# Mutations in a minibinder against a DUF4286 family protein

The target is a DUF4286 family protein from Membranihabitans.

Target sequence: MKIAYNVTTKISHEAAKDWYRWMMDHHINEVMKTDCFESFRFMQLTNIPTEDGHTFSVQYIAKSHQSLKLYTESYADKLRADVDRNFKDQYVSFRTIMNILDEG

Starting binder sequence: ETKTTTLYGVNPSANKTLELAINIVDADGKSYVVYAKLKITPSEDGDTVSVTLVAKKIVDADTGAVVSRKAKVDATLDKDGTLTSKVKLL

Folding the sequences together gives this model.
């Protein structure tokens, strides 16, 4: 059974361009280097308010329940700290874990 | 003192939990991240969504080290998936 580890982030207008570039060029690659995920999808939410920032979502597909547990226990804190250090007071995020029931 | 943030795209499914990471700066300019867990319960009439937000840990944003500070947290979630959170470092 495939598992989606989804991170949704609202980023300030001031930081959005730098954050987007940093995600594309660095952070997503560092997450994928953990070998816990088989793929990712980087998306922007539309049809929502943008007065105080832009909202993006990265969906990582975990290789297994065990791989996601390993990521959470061994890598997640360090990778989250990397975001915090680089984008202080610029973002808020939430995370969801979902079973993938079907794909088209 | 109190940081209010708005997040979008939250599915208000019954009994769902989410992990939030809220970056906040205290009065001295020091940056922290409050990690909190949100529990989502729709009302019986379906017009509102009840949520409980509980702070789980607070870290120094520069070092990632867990700190002993405490936070008062609160949140509301509407049926459209808009989450408003309030965080105050104590």
């Amino acid at each position: 059974m495939k598992i989606a580890y989804n991170v949704t982030t609202k980023i300030s207008h001031e930081a959005a361009k730098d954050w987007y570039r940093w995600m594309m060029d660095h952070h997503i690659n560092e997450v994928m280097k953990t070998d816990c995920f088989e793929s990712f999808r980087f998306m922007q939410l539309t049809n929502i308010p943008t007065e105080d920032g832009h909202t993006f979502s990265v969906q990582y597909i975990a290789k297994s329940h065990q791989s996601l547990k390993l990521y959470t226990e061994s890598y997640a804190d360090k990778l989250r700290a990397d975001v915090d250090r680089n984008f202080k007071d610029q973002y808020v995020s939430f995370r969801t874990i979902m079973n993938i029931l079907d794909e088209g | 003192e109190t940081k209010t943030t708005t997040l979008y795209g939250v599915n208000p499914s019954a009994n769902k939990t989410l992990e939030l990471a809220i970056n906040i700066v205290d009065a001295d300019g020091k940056s922290y991240v409050v990690y909190a867990k949100l529990k989502i319960t729709p009302s019986e009439d379906g017009d509102t969504v009840s949520v409980t937000l509980v702070a789980k840990k607070i870290v120094d944003a520069d070092t990632g080290a867990v700190v002993s500070r405490k936070a008062k947290v609160d949140a509301t979630l509407d049926k459209d998936g808009t989450l408003t959170s309030k965080v105050k470092l104590l």

All structures and outcomes described here are model predictions, and none comes from an experiment.

## Binder loops and strands 1 and 2

Design 1 mutates binder alanine 61, in a loop, to phenylalanine. The starting binder, which serves as the baseline, cannot be placed reliably on the target, so none of its residues has assignable contacts. Under this mutation, predicted affinity moves downward. The variant's placement is also uncertain, leaving the loss unexplained.

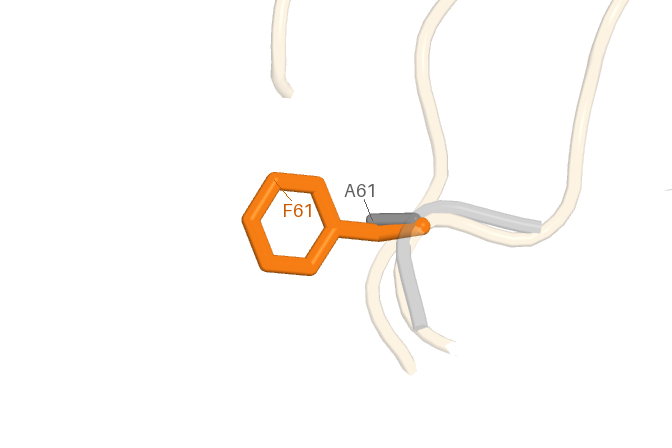
Alanine 61 to phenylalanine, with the old binder overlaid on the new pose, the old side chain gray and the new one orange; target residues, blue in close-ups, are too distant to draw here. Only one of the repeated predictions is pictured each time, with dashes for its possible hydrogen bonds; only those that persist from model to model count as bonds in the text.

Design 2 changes glutamate 19, in strand 2, to methionine and alanine 61 to leucine. The pair is computed to hurt binding. Both mutations add nonpolar surface without yielding a dependable complex, and their effects cannot be separated.

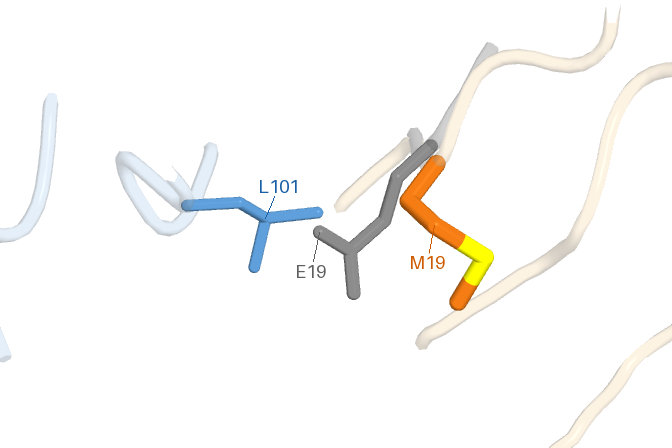
Glutamate 19 to methionine, with the binders overlaid and target Leu101 drawn.

Design 3 mutates leucine 18, in strand 2, to phenylalanine. This variant loses predicted affinity. The aromatic ring has no well-defined partner that would explain why.

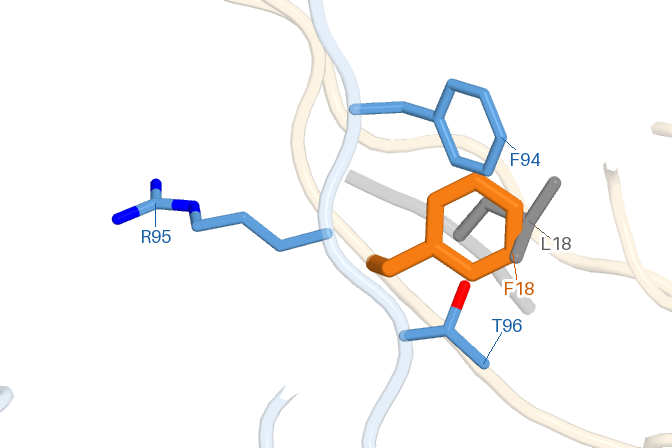
Leucine 18 to phenylalanine, with target Phe94, Arg95 and Thr96.

Design 4 changes glutamate 19 to lysine: a worse binder in the prediction. The charge is reversed, but the docking is too uncertain to link the loss to any target residue.

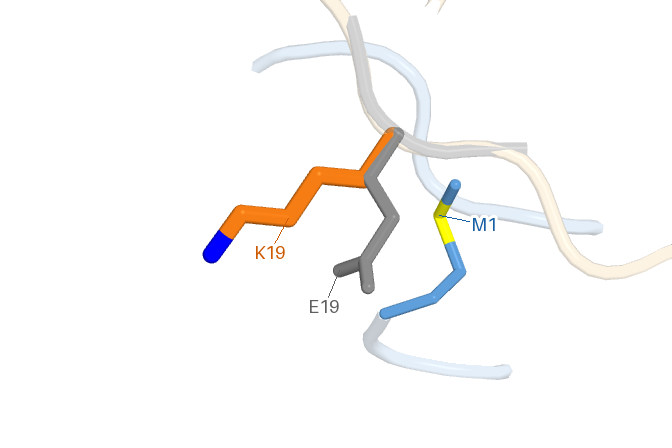
Glutamate 19 to lysine, overlaid, with target Met1.

Design 5 mutates asparagine 23, in strand 2, to leucine. Following this mutation, the target is expected to be bound less well than by the baseline. Exchanging the amide for a similarly sized hydrocarbon leaves the binding mode unresolved.

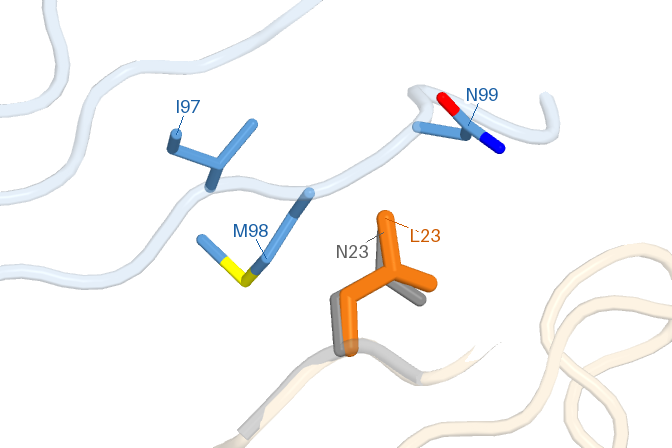
Asparagine 23 to leucine, overlaid, with target Ile97, Met98 and Asn99.

Design 6 changes glycine 9, in a loop, to serine. Assuming the binder acquires this mutation, the modelled complex is less stable. No contacts can be trusted, although the loop may need glycine's backbone freedom.

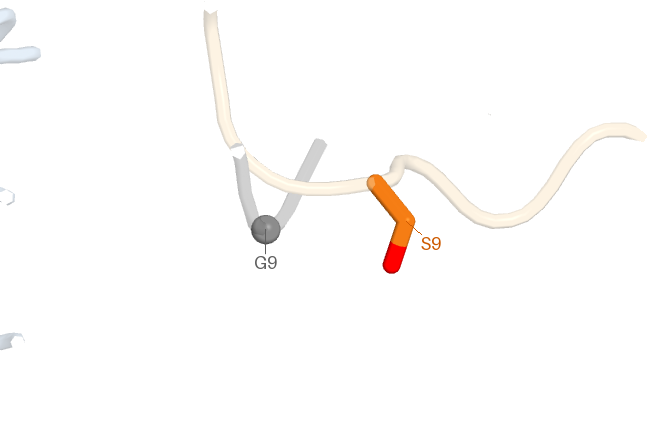
Glycine 9 to serine, overlaid, with no target residue near enough to draw.

Design 7 mutates asparagine 23 to glutamate. With this added negative charge, computed affinity falls. The binder still lacks a settled position, so the cause is unclear.

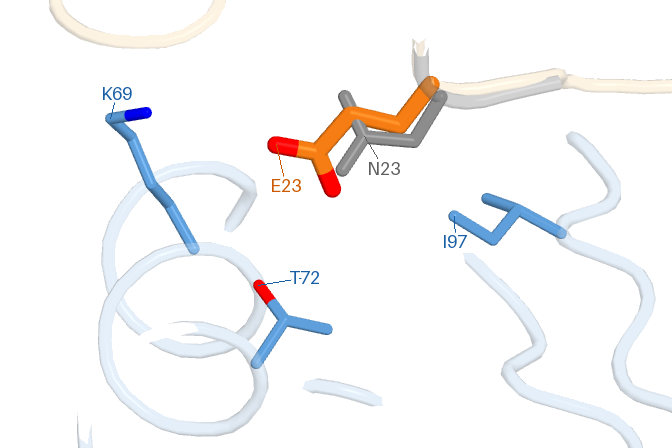
Asparagine 23 to glutamate, overlaid, with target Lys69, Thr72 and Ile97.

Design 8 combines tyrosine 8 to leucine, in strand 1, with asparagine 23 to glutamate. Together they are predicted to hurt binding. No credible interface emerges to show what removing the aromatic ring does.

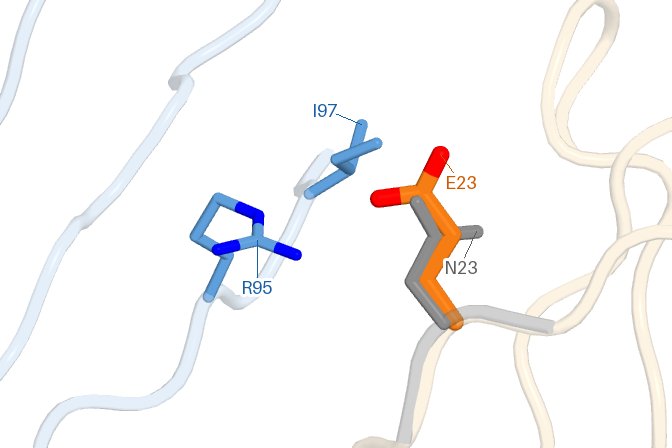
Asparagine 23 to glutamate in design 8, overlaid, with target Arg95 and Ile97.

Design 9 changes alanine 61 to arginine. The Arg61 variant is modelled to lose affinity. Like the hydrophobic replacements here, the long cationic side chain gives no reliable contacts to interpret.

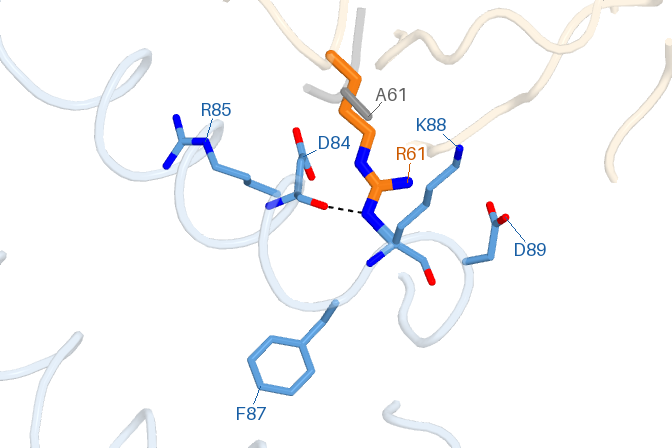
Alanine 61 to arginine, with target Asp84, Arg85, Phe87, Lys88 and Asp89.

Design 10 mutates lysine 16, in a loop, to alanine and leucine 18 to methionine: a weaker predicted binder. Its orientation remains doubtful, and neither mutation can be singled out.

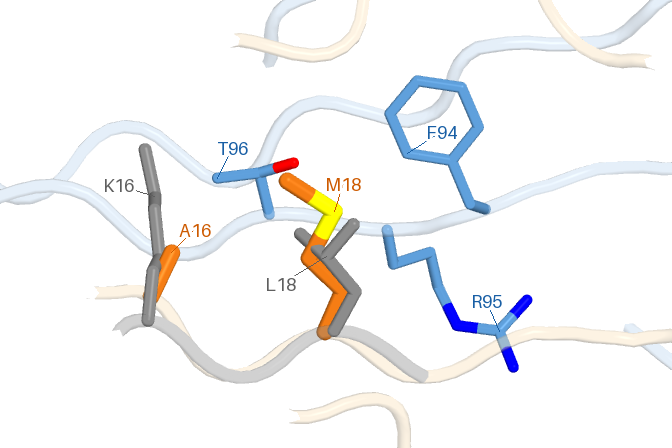
Lysine 16 to alanine and leucine 18 to methionine, with target Phe94, Arg95 and Thr96.

## Binder strands 2 and 3

Design 11 changes valine 25, a strand 2 residue with no assignable contacts, to arginine. Following this mutation, the target is predicted to be bound far better than by the baseline. The binder now docks confidently, with Arg25 forming a salt bridge to Asp89 in a target loop. Arginine offers reach and positive charge that valine lacks, and this pairing probably anchors the strand. Design 11 becomes the baseline.

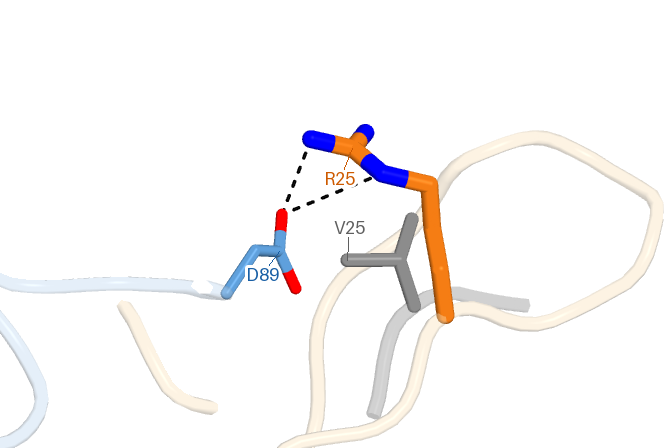
Valine 25 to arginine, with target Asp89.

Design 12 mutates serine 31, in strand 3, to asparagine. Ser31 rests against target Lys88 and hydrogen-bonds to target Asp89. Once the binder acquires Asn31, the complex is expected to be more stable. Asn31 keeps the Lys88 contact but gives up the hydrogen bond, while binder Lys3 gains a salt bridge to Asp89. The benefit may therefore be indirect, with the carboxylate trading a neutral partner for a charged one. Asn31 is carried forward with Arg25.

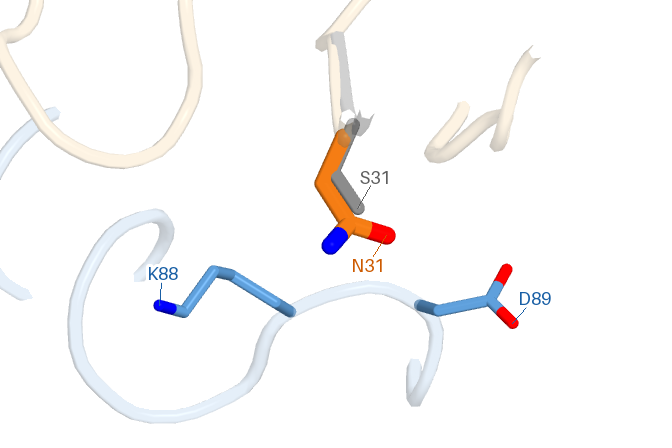
Serine 31 to asparagine, with target Lys88 and Asp89.

Design 13 changes asparagine 23 to alanine and tyrosine 35, in strand 3, to arginine. Asn23 lies against target Asp89 and Tyr91 and hydrogen-bonds to their backbone. Tyr35 contacts Arg80 and hydrogen-bonds to Asp84, both in a helical part of the target. Under these mutations, predicted affinity moves upward.

Ala23 retains both packing contacts and forms a main-chain hydrogen bond with Tyr91, suggesting that a small side chain lets the two strands pair more closely. Arg35 still touches Arg80 and forms a salt bridge to Asp84, which may offset its proximity to the positive charges of target Arg80 and Arg95. Binder Ala61 and Asp62 lose their packing against target Lys88. This design alone cannot apportion the gain, and both mutations enter the baseline.

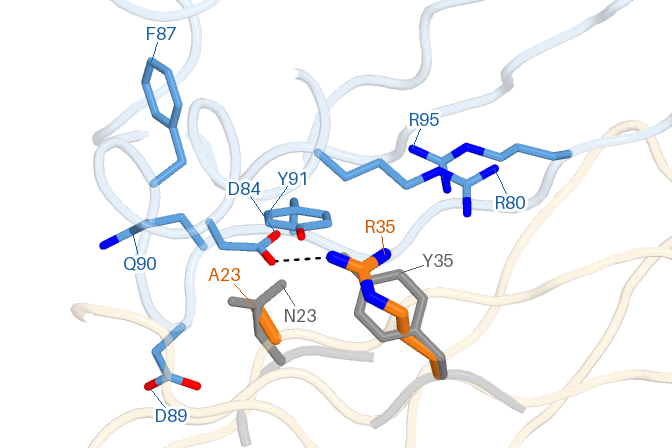
Asparagine 23 to alanine and tyrosine 35 to arginine, with target residues including Arg80, Asp84, Asp89, Tyr91 and Arg95.

Design 14 mutates alanine 21 to glutamate and isoleucine 22 to phenylalanine, both in strand 2. Ala21 shares a main-chain hydrogen bond with target Ser93, and Ile22 sits against target Val92. The combination is computed to hurt binding. Glu21 keeps the hydrogen bond and forms salt bridges to target Arg80 and Arg95, but approaches the negative Asp84. Phe22 still contacts Val92, while binder Ala61 loses its main-chain bond to target Arg85. Charge repulsion or the ring's bulk could outweigh the new salt bridges, and neither mutation is kept.

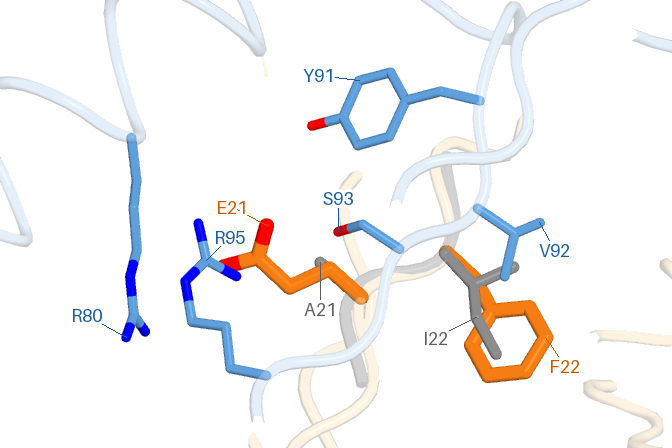
Alanine 21 to glutamate and isoleucine 22 to phenylalanine, with target Arg80, Tyr91, Val92, Ser93 and Arg95.

Design 15 changes alanine 21, the partner of target Ser93, to aspartate. This variant roughly keeps its predicted affinity. Asp21 preserves the main-chain bond and adds a salt bridge to target Arg95, which is no longer close to binder Arg35. The cost of stripping water from the carboxylate may cancel these apparent gains. The baseline retains Ala21.

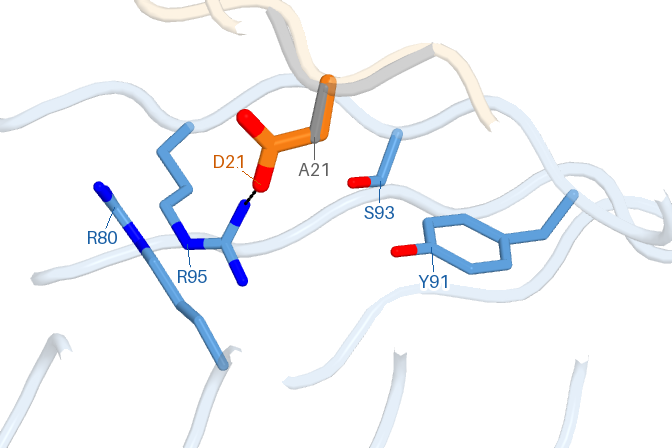
Alanine 21 to aspartate, with target Arg80, Tyr91, Ser93 and Arg95.

Design 16 mutates valine 33, which leans on target Asp84 from strand 3, to arginine: a far worse binder by prediction. Arg33 keeps that contact and adds a salt bridge to Asp84. However, binder Lys3 loses its salt bridge to target Asp89, and binder Ala61 its main-chain bond to target Arg85. Because binder Arg35 already pairs with Asp84, a second arginine may crowd the site and shift the binder.

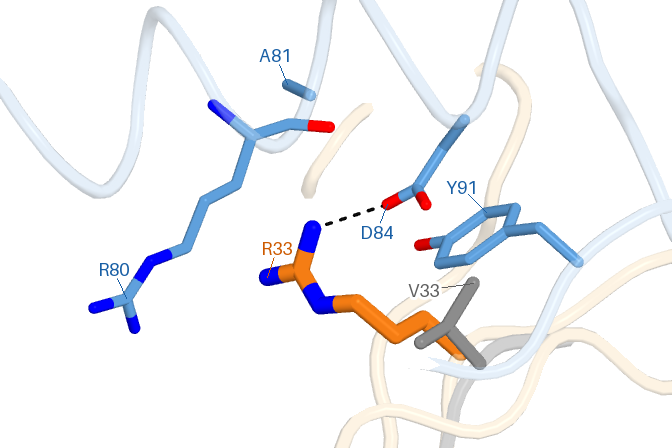
Valine 33 to arginine, with target Arg80, Ala81, Asp84 and Tyr91.

Design 17 combines alanine 21 to aspartate with alanine 23 to asparagine. These alanines make main-chain bonds to target Ser93 and Tyr91, respectively, and Ala23 also touches Asp89. Following both mutations, the target is expected to be bound far worse than by the baseline.

Asp21 again pairs with target Arg95 but now lies near the like-charged Asp84. Asn23 hydrogen-bonds to the backbone of target Asp84 and Asp89, yet its main-chain bond to Tyr91 is gone. Binder Leu18 and Leu20 also lose contact with target Thr96 and Phe94, respectively. Since Asp21 alone is about neutral, Asn23 is the likely cause, at least alongside Asp21, perhaps by wedging the paired strands apart.

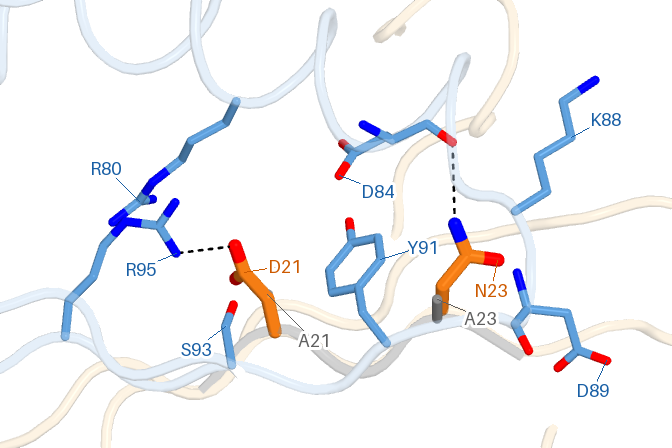
Alanine 21 to aspartate and alanine 23 to asparagine, with target residues including Asp84, Asp89, Tyr91, Ser93 and Arg95.

## The binder loop after strand 1

Design 18 changes glycine 9, which only grazes target Leu45 and Phe94, to valine. Assuming the binder acquires this mutation, the modelled complex is much less stable. Val9 packs against Phe94 and binder Ala61 regains contact with target Lys88, so the contacts do not explain the loss. As serine also fares worse here, the loop may need glycine's small size or flexibility.

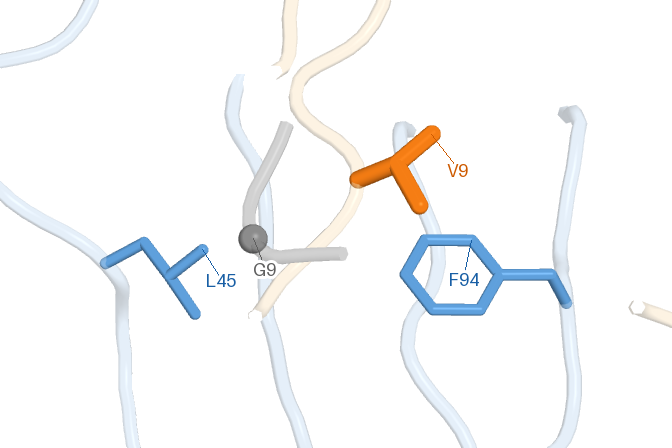
Glycine 9 to valine, with target Leu45 and Phe94.

## The whole interface

Design 13 is the best overall and is predicted to bind far better than the starting binder. It carries valine 25 to arginine, serine 31 to asparagine, asparagine 23 to alanine and tyrosine 35 to arginine.

Final binder sequence: ETKTTTLYGVNPSANKTLELAIAIRDADGKNYVVRAKLKITPSEDGDTVSVTLVAKKIVDADTGAVVSRKAKVDATLDKDGTLTSKVKLL

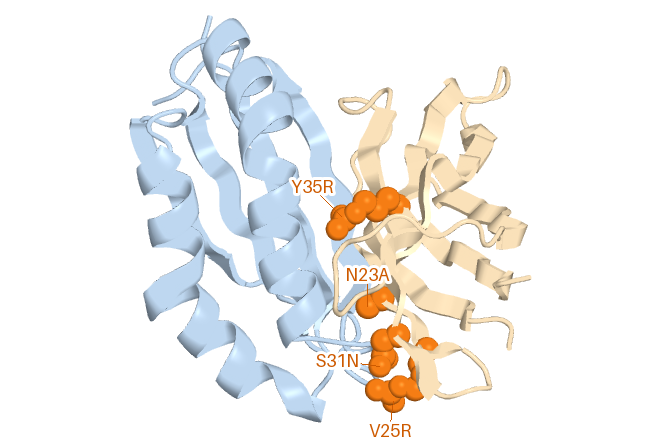
The final complex, with the target pale blue, the binder pale orange and side chains that differ from the start as orange spheres.

The predictions favor a binder that pairs with the target's strand, through main-chain bonds from binder positions 19, 21 and 23 to target Arg95, Ser93 and Tyr91. Alanine suits position 23, and position 21 accepts alanine or aspartate. Alongside, nonpolar binder residues Leu7, Val10, Leu18, Leu20 and Ile22 cover target Val92 and Phe94.

They also favor complementary charges, above all binder Arg25 against target Asp89, joined by Lys3 when position 31 is asparagine. Binder Arg35, Glu19 and Asp62 pair with target Asp84, Arg80 and Lys88, respectively. The predictions disfavor replacing Gly9, enlarging Ala23, placing arginine at 33 and combining Glu21 with Phe22. Extra salt bridges bring no predicted gain in the designs that lose existing main-chain bonds.